Student: The target is a KfrA N-terminal DNA-binding domain-containing protein from Pseudomonadota.

Target sequence: MDPPKDAVKKAIAQGQALIKSGKSKSEASQAMYALLKDEPREVTVAAFVTGASLTEKGALTYWYNCKRRAEKQVSPK

Starting nanobody, numbered sequentially: QVQLQQSGGGLVQAGGSLRLSCAASGRDFYLYPVGWFRQAPGKEREFVGGITGLISETTYADSVRGRFTISRDDAKATVYLQMNSLKPEDTAVYYCATTNNYQPIRPGTEPDIWGQGTQVTVSS

Co-folded model of the target and the binder:
């Protein structure tokens, strides 16, 4: 399936709901990132703009932050 | 590097319908918004409506709300403007436009990339 519109729609809706409820853009983007793990970076960054109310530059920064956070969650201990 | 090719304009009687097309080059088209603008003779260019990338959310100027519908077919990299219940005051050159970013196109947005324009003439 190209593109996977359902997963992207769900992620955007969740991000928007979190922002509306008073959560931070960081919290919204982290929740969205989990739902968009299998998507190309460009799709996730575009989704962050709409779902987390970010500028494109901000969305790219938040994508990198989410990626680094996810990599630390898999730390070798 | 993105180019927009418009088609579908023409002459139509009041109350009639037309569908304008705006075809874009590039497979990433579905990520980017498209806006429709129009300019009547002697008037400033005005926002008609816009559609976002990804989830295809639409907005419309009050003057066309309920009569015009914007849609997109991402497989064909094409955005459509369906114009119904046309009035003589809808006569204008219509432009589609897009940006180099993902932000929605709104009345104050100045898009980077424009189609060539197509004339729509509505006779009474």
């Amino acid at each position: 399936m190209d593109p996977p519109k359902d997963a992207v729609k769900k992620a955007i809706a969740q991000g928007q709901a979190l922002i509306k409820s008073g959560k931070s853009k960081s919290e919204a983007s982290q929740a969205m990132y989990a739902l968009l793990k299998d998507e190309p970076r460009e799709v996730t960054v575009a989704a962050f703009v709409t779902g987390a109310s970010l500028t494109e530059k901000g969305a790219l920064t938040y994508w990198y932050n989410c990626k680094r956070r996810a990599e630390k969650q898999v730390s070798p201990k | 590097q993105v180019q927009l090719q418009q088609s579908g304009g023409g002459l139509v009687q009041a109350g009639g319908s037309l569908r304008l097309s705006c075809a874009a080059s590039g497979r990433d088209f579905y990520l980017y918004p498209v806006g429709w603008f129009r300019q009547a003779p002697g008037k400033e260019r005005e926002f008609v409506g816009g559609i976002t990338g990804l989830i295809s959310e639409t907005t419309y100027a009050d003057s066309v709300r309920g009569r015009f519908t914007i849609s997109r077919d991402d497989a064909k990299a094409t955005v459509y403007l369906q114009m119904n219940s046309l009035k003589p005051e809808d006569t204008a050159v219509y432009y589609c436009a897009t940006t180099n970013n993902y932000q929605p196109i709104r009345p104050g947005t100045e898009p980077d990339i424009w189609g060539q324009g197509t004339q729509v003439t509505v006779s009474s």

Tutor: Every structure and binding outcome here is predicted, not measured.

Student: What happens with Y to I at position 30 and L to V at position 31, in the binder's CDR1?

Tutor: This step is expected to reduce affinity. Y30 rests against the target's V43, and L31 against E42 and V43. The variant has no reliable pose, perhaps because smaller side chains cannot reach that helix.

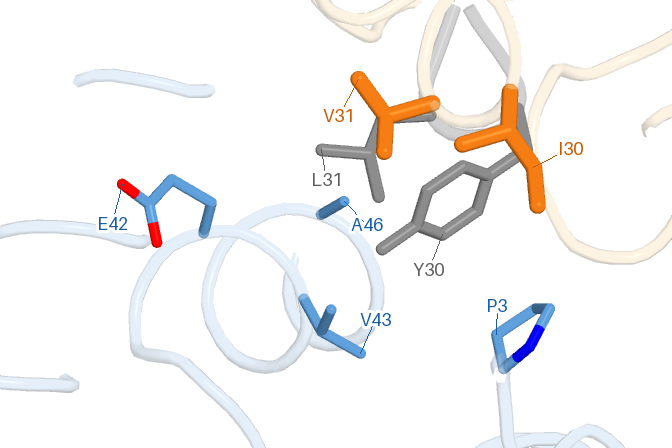
Y to I at 30 and L to V at 31, overlaid on the earlier pose near target E42 and V43, with old side chains gray, new ones orange and target residues blue. Each close-up shows one of several predicted models, with close polar atoms joined by dashes; the text goes by what most predictions agree on, which may be fewer bonds.

Student: And Y to I at position 30 with L to D at position 54, in CDR2?

Tutor: Again, the pair is expected to reduce affinity. Binder L54 sits among the target's V8, I12, A46 and A47, a nonpolar patch where burying a charge is probably costly. No convincing placement emerges.

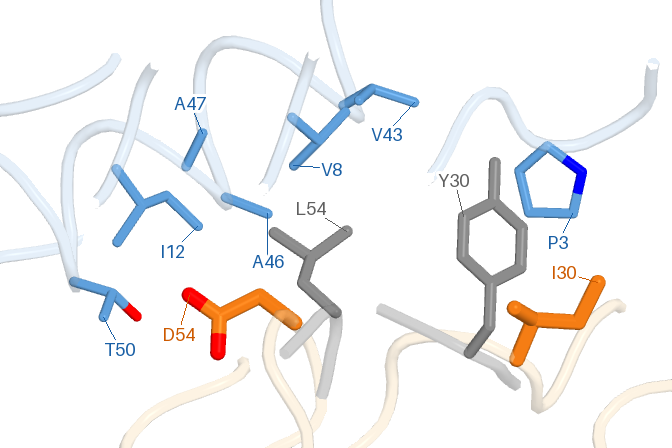
Y to I at 30 and L to D at 54, overlaid on the earlier pose near target V8, I12 and V43.

Student: What about L to M at position 31 and Y to K at position 102, in CDR3?

Tutor: They are expected to reduce affinity. Binder Y102 covers target V45, A46, V49 and E56, with a backbone hydrogen bond to E56. Lysine lacks its broad ring, which may explain the uncertain pose.

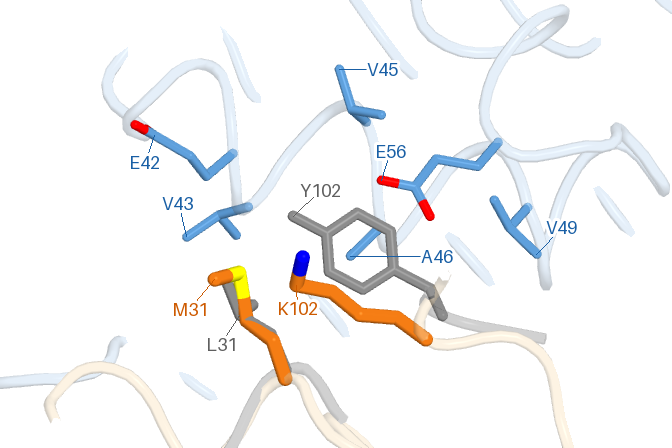
L to M at 31 and Y to K at 102, overlaid on the earlier pose near target E42, V49 and E56.

Student: L to I at position 54 with I to W at position 55?

Tutor: That combination is expected to reduce affinity and leaves the pose unresolved. Binder I55 fits against target K9, I12 and T50, where tryptophan may be too bulky, though either change could be responsible.

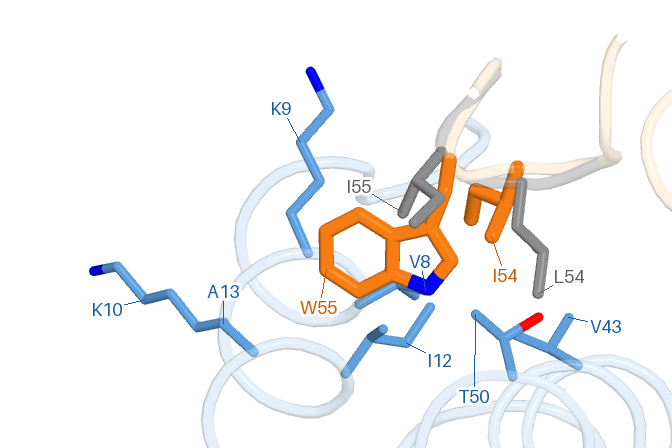
L to I at 54 and I to W at 55, overlaid on the earlier pose near target K9, I12 and T50.

Student: Suppose we take L to T at position 54 and E to K at position 57.

Tutor: Those are expected to reduce affinity, with no dependable pose. Binder E57 only grazes target Q16, so the likelier cause is small, polar threonine facing the nonpolar patch.

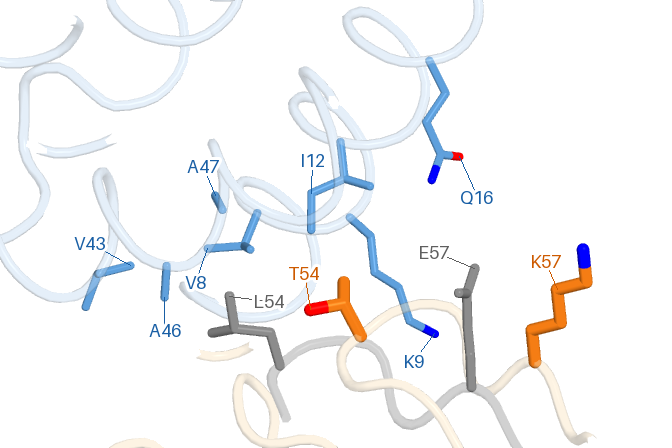
L to T at 54 and E to K at 57, near target V8, I12 and Q16.

Student: How do N to R at position 101 and Y to I at position 102 fare?

Tutor: Together they are expected to reduce affinity. Binder N101 brushes target E56, but no trustworthy pose shows arginine pairing with it. Isoleucine may also be a poor substitute for the flat ring.

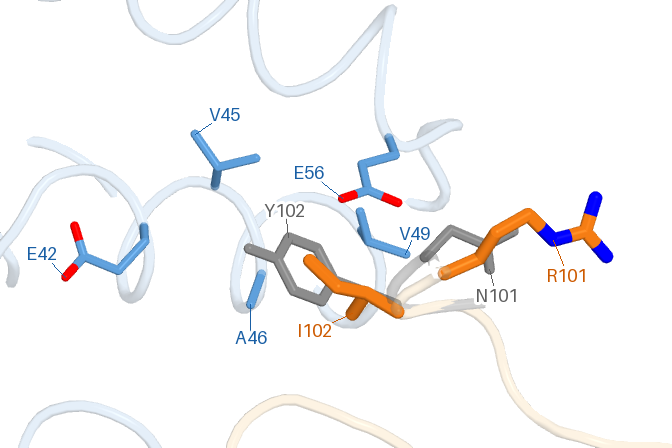
N to R at 101 and Y to I at 102, near target V45, V49 and E56.

Student: And L to H at position 31 with N to H at position 101?

Tutor: The histidines are expected to reduce affinity, and the placement is unclear. A polar ring may cover target V43 less well than leucine does.

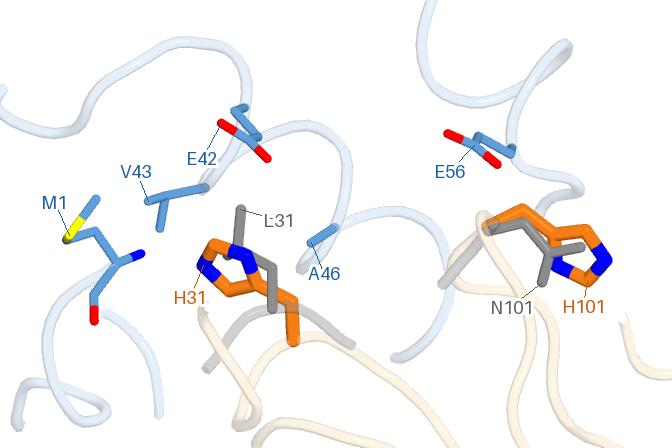
L to H at 31 and N to H at 101, near target E42, V43 and E56.

Student: What of Y to F at position 30 and I to V at position 55?

Tutor: This too is expected to reduce affinity. The binder loses a hydroxyl near target V43 and a methyl near I12 and T50. The contacts don't explain why such small trims unsettle the pose.

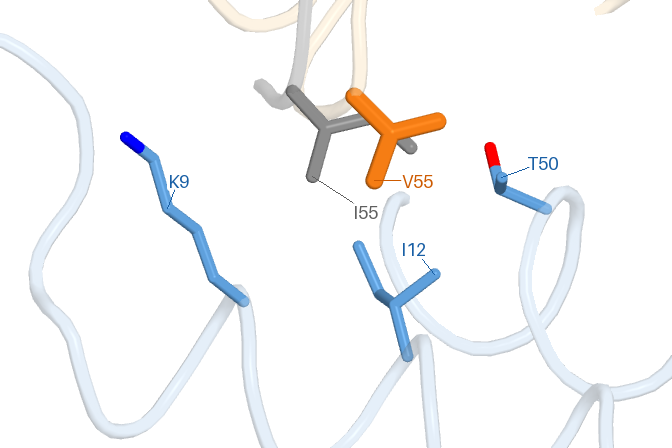
I to V at 55, near target K9, I12 and T50.

Student: L to Q at position 31 and Y to E at position 102?

Tutor: They are expected to reduce affinity, with no credible pose. Both put polar groups on largely nonpolar surface, and glutamate may repel target E56. The starting design remains the running best.

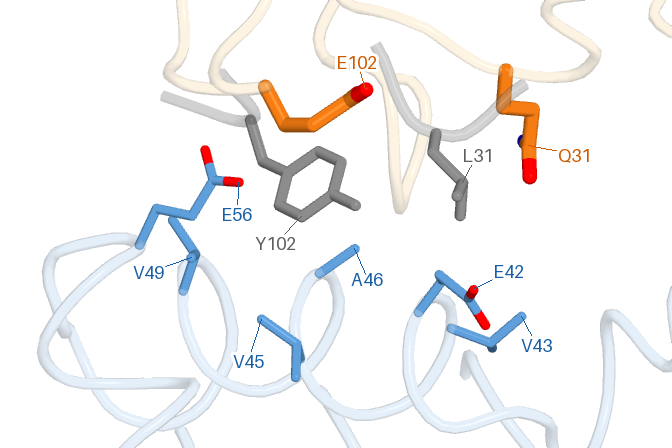
L to Q at 31 and Y to E at 102, overlaid on the earlier pose near target V43, V49 and E56.

Student: What about D to R at position 28 and Q to E at position 103?

Tutor: This step is expected to enhance affinity, and becomes the running best. Binder D28 has no lasting contact, whereas R28 lies against target P40 and forms a salt bridge with E42. Binder Q103 hydrogen-bonds to the backbone of the target's L54; E103 instead bonds to the E56 backbone and touches T55. Binder L31 also gains target A46, and binder A77 reaches M1. Either change could carry the benefit.

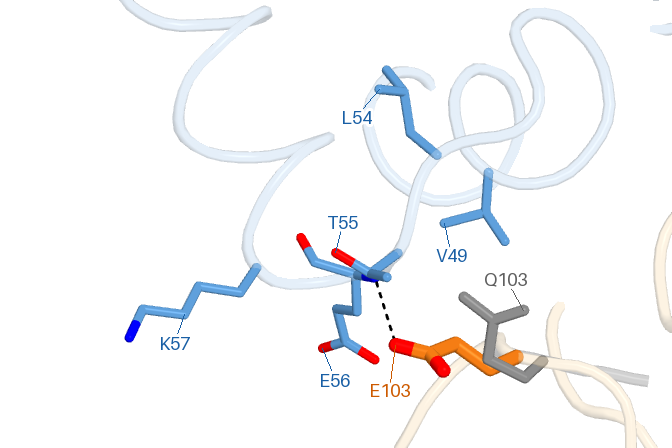
Q to E at 103, near target L54, T55 and E56.

Student: And L to I at position 54 alone?

Tutor: It is expected to enhance affinity, so it joins the running best. Isoleucine keeps target V8, I12 and A46 but gives up P4 and A47, while binder R28 gains V43. The contacts alone don't explain this; the branched shape may simply fit better. It hints that tryptophan was the trouble in the earlier pairing, though the background differs.

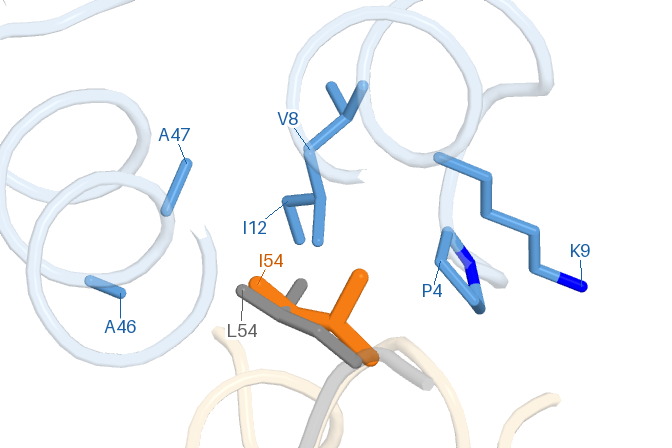
L to I at 54, near target V8, I12 and A46.

Student: What follows from F to V at position 29 and I to T at position 55?

Tutor: They are expected to reduce affinity sharply. Binder F29 touches target M1, which valine lets go, and threonine keeps I12 but loses T50. Binder R28 also slips off V43, and D74 off P4. Smaller side chains seem to loosen the fit.

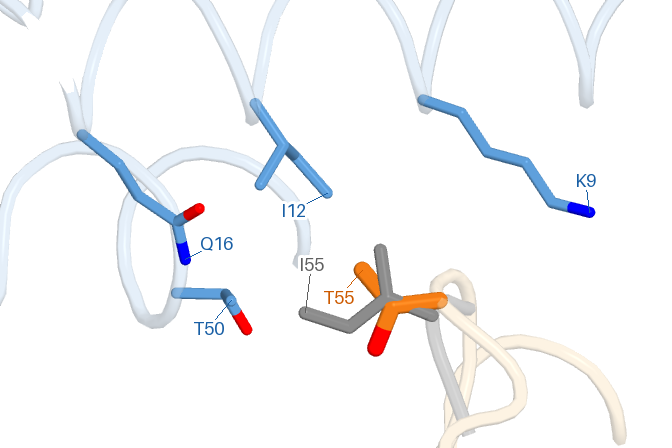
I to T at 55, near target I12 and T50.

Student: R to D at position 28 with E to L at position 103?

Tutor: That is expected to reduce affinity greatly, and the pose becomes unreliable. Aspartate cannot form the salt bridge with target E42, and leucine's side chain cannot hydrogen-bond to the E56 backbone.

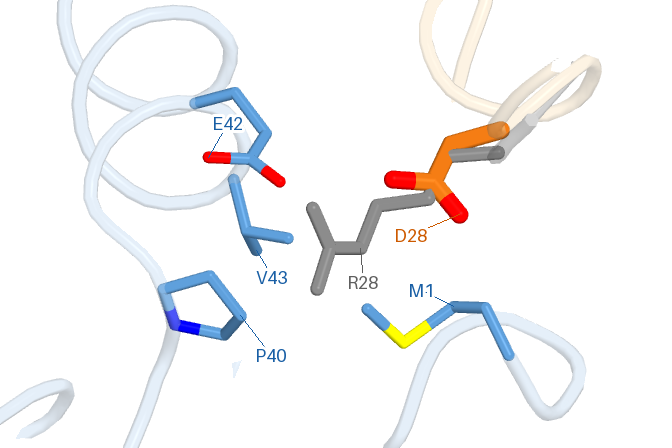
R to D at 28, near target P40, E42 and V43.

Student: How about Y to F at position 30 and L to F at position 31?

Tutor: The pair is expected to reduce affinity substantially, with no settled pose. In the running best, Y30 lies on target P3 and P4, and L31 on E42, V43 and A46. A rigid ring at 31 may fit that helix poorly.

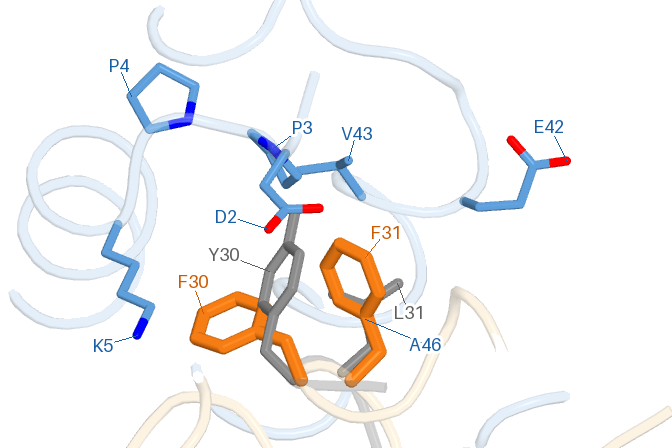
Y to F at 30 and L to F at 31, near target P3, P4, E42 and V43.

Student: And Y to W at position 30 with L to I at position 31?

Tutor: These are expected to enhance affinity, and both enter the running best. W30 leaves the target's prolines for V43, while I31 releases V43 and keeps E42 and A46. Binder I54 regains A47. The larger ring and compact isoleucine plausibly share the surface better, but neither is tested alone.

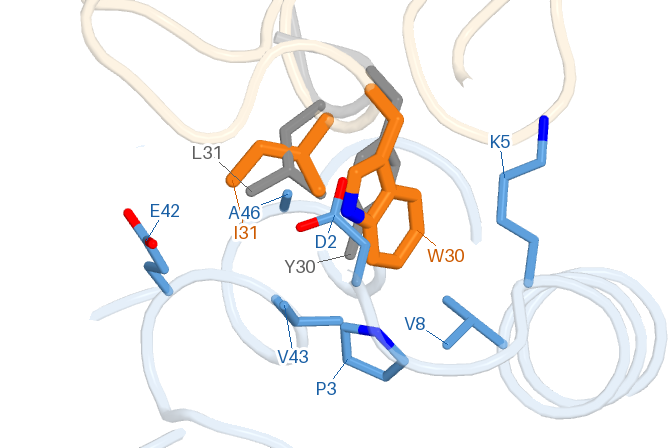
Y to W at 30 and L to I at 31, near target E42, V43 and A46.

Student: What about I to F at position 31 and Y to S at position 32?

Tutor: They are expected to reduce affinity markedly. F31 keeps target A46 but loses E42, and serine drops Y32's faint touch on E42. Binder R28 comes off P40 and V43, and I54 off A47, suggesting a shift in the loops.

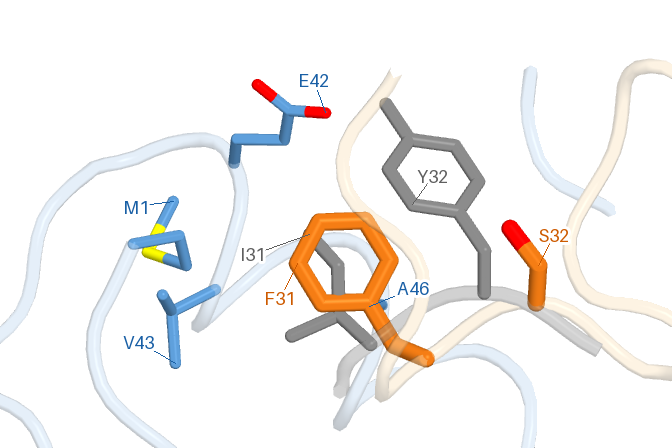
I to F at 31 and Y to S at 32, near target E42 and A46.

Student: R to L at position 28 and I to Q at position 31?

Tutor: This is expected to reduce affinity severely, leaving no clear pose. Leucine cannot pair with the charge of target E42, and glutamine brings a polar group toward A46.

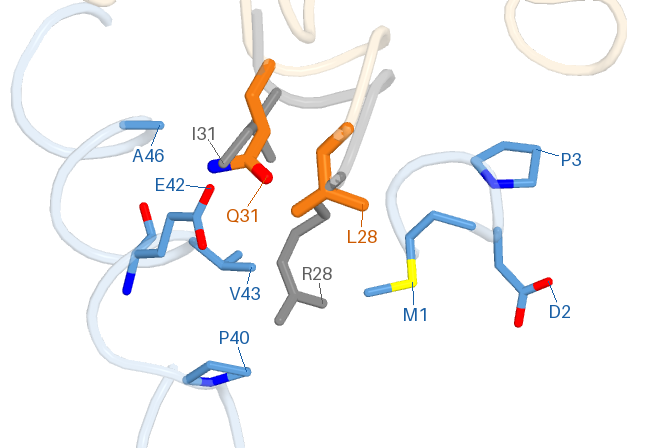
R to L at 28 and I to Q at 31, near target P40, E42 and A46.

Student: Which design comes out best?

Tutor: The one carrying R28, W30, I31, I54 and E103. Its predicted affinity is far above the starting design's, with moderate confidence in the interface.

Final sequence: QVQLQQSGGGLVQAGGSLRLSCAASGRRFWIYPVGWFRQAPGKEREFVGGITGIISETTYADSVRGRFTISRDDAKATVYLQMNSLKPEDTAVYYCATTNNYEPIRPGTEPDIWGQGTQVTVSS

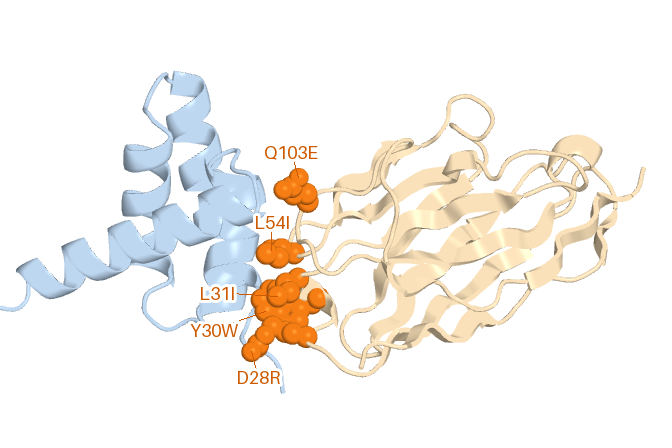
The final complex, with the target pale blue, the binder pale orange and side chains that differ from the start as orange spheres.

Student: So what does this target want from a binder?

Tutor: The predictions favor a nonpolar center with polar anchors. Isoleucines at binder positions 54 and 55 cover target V8, I12, A46, A47 and T50. A large aromatic at 30 sits on V43, a branched aliphatic at 31 on E42 and A46, and tyrosine at 102 across V45, A46, V49 and E56. At the edges, arginine at 28 pairs with E42, and glutamate at 103 bonds to the E56 backbone.

They disfavor polar side chains at 31, 54 and 55, phenylalanine at 31, shrinking or enlarging 55, replacing Y102, and removing the anchors. Those warnings come from paired changes, so each individual position remains less certain.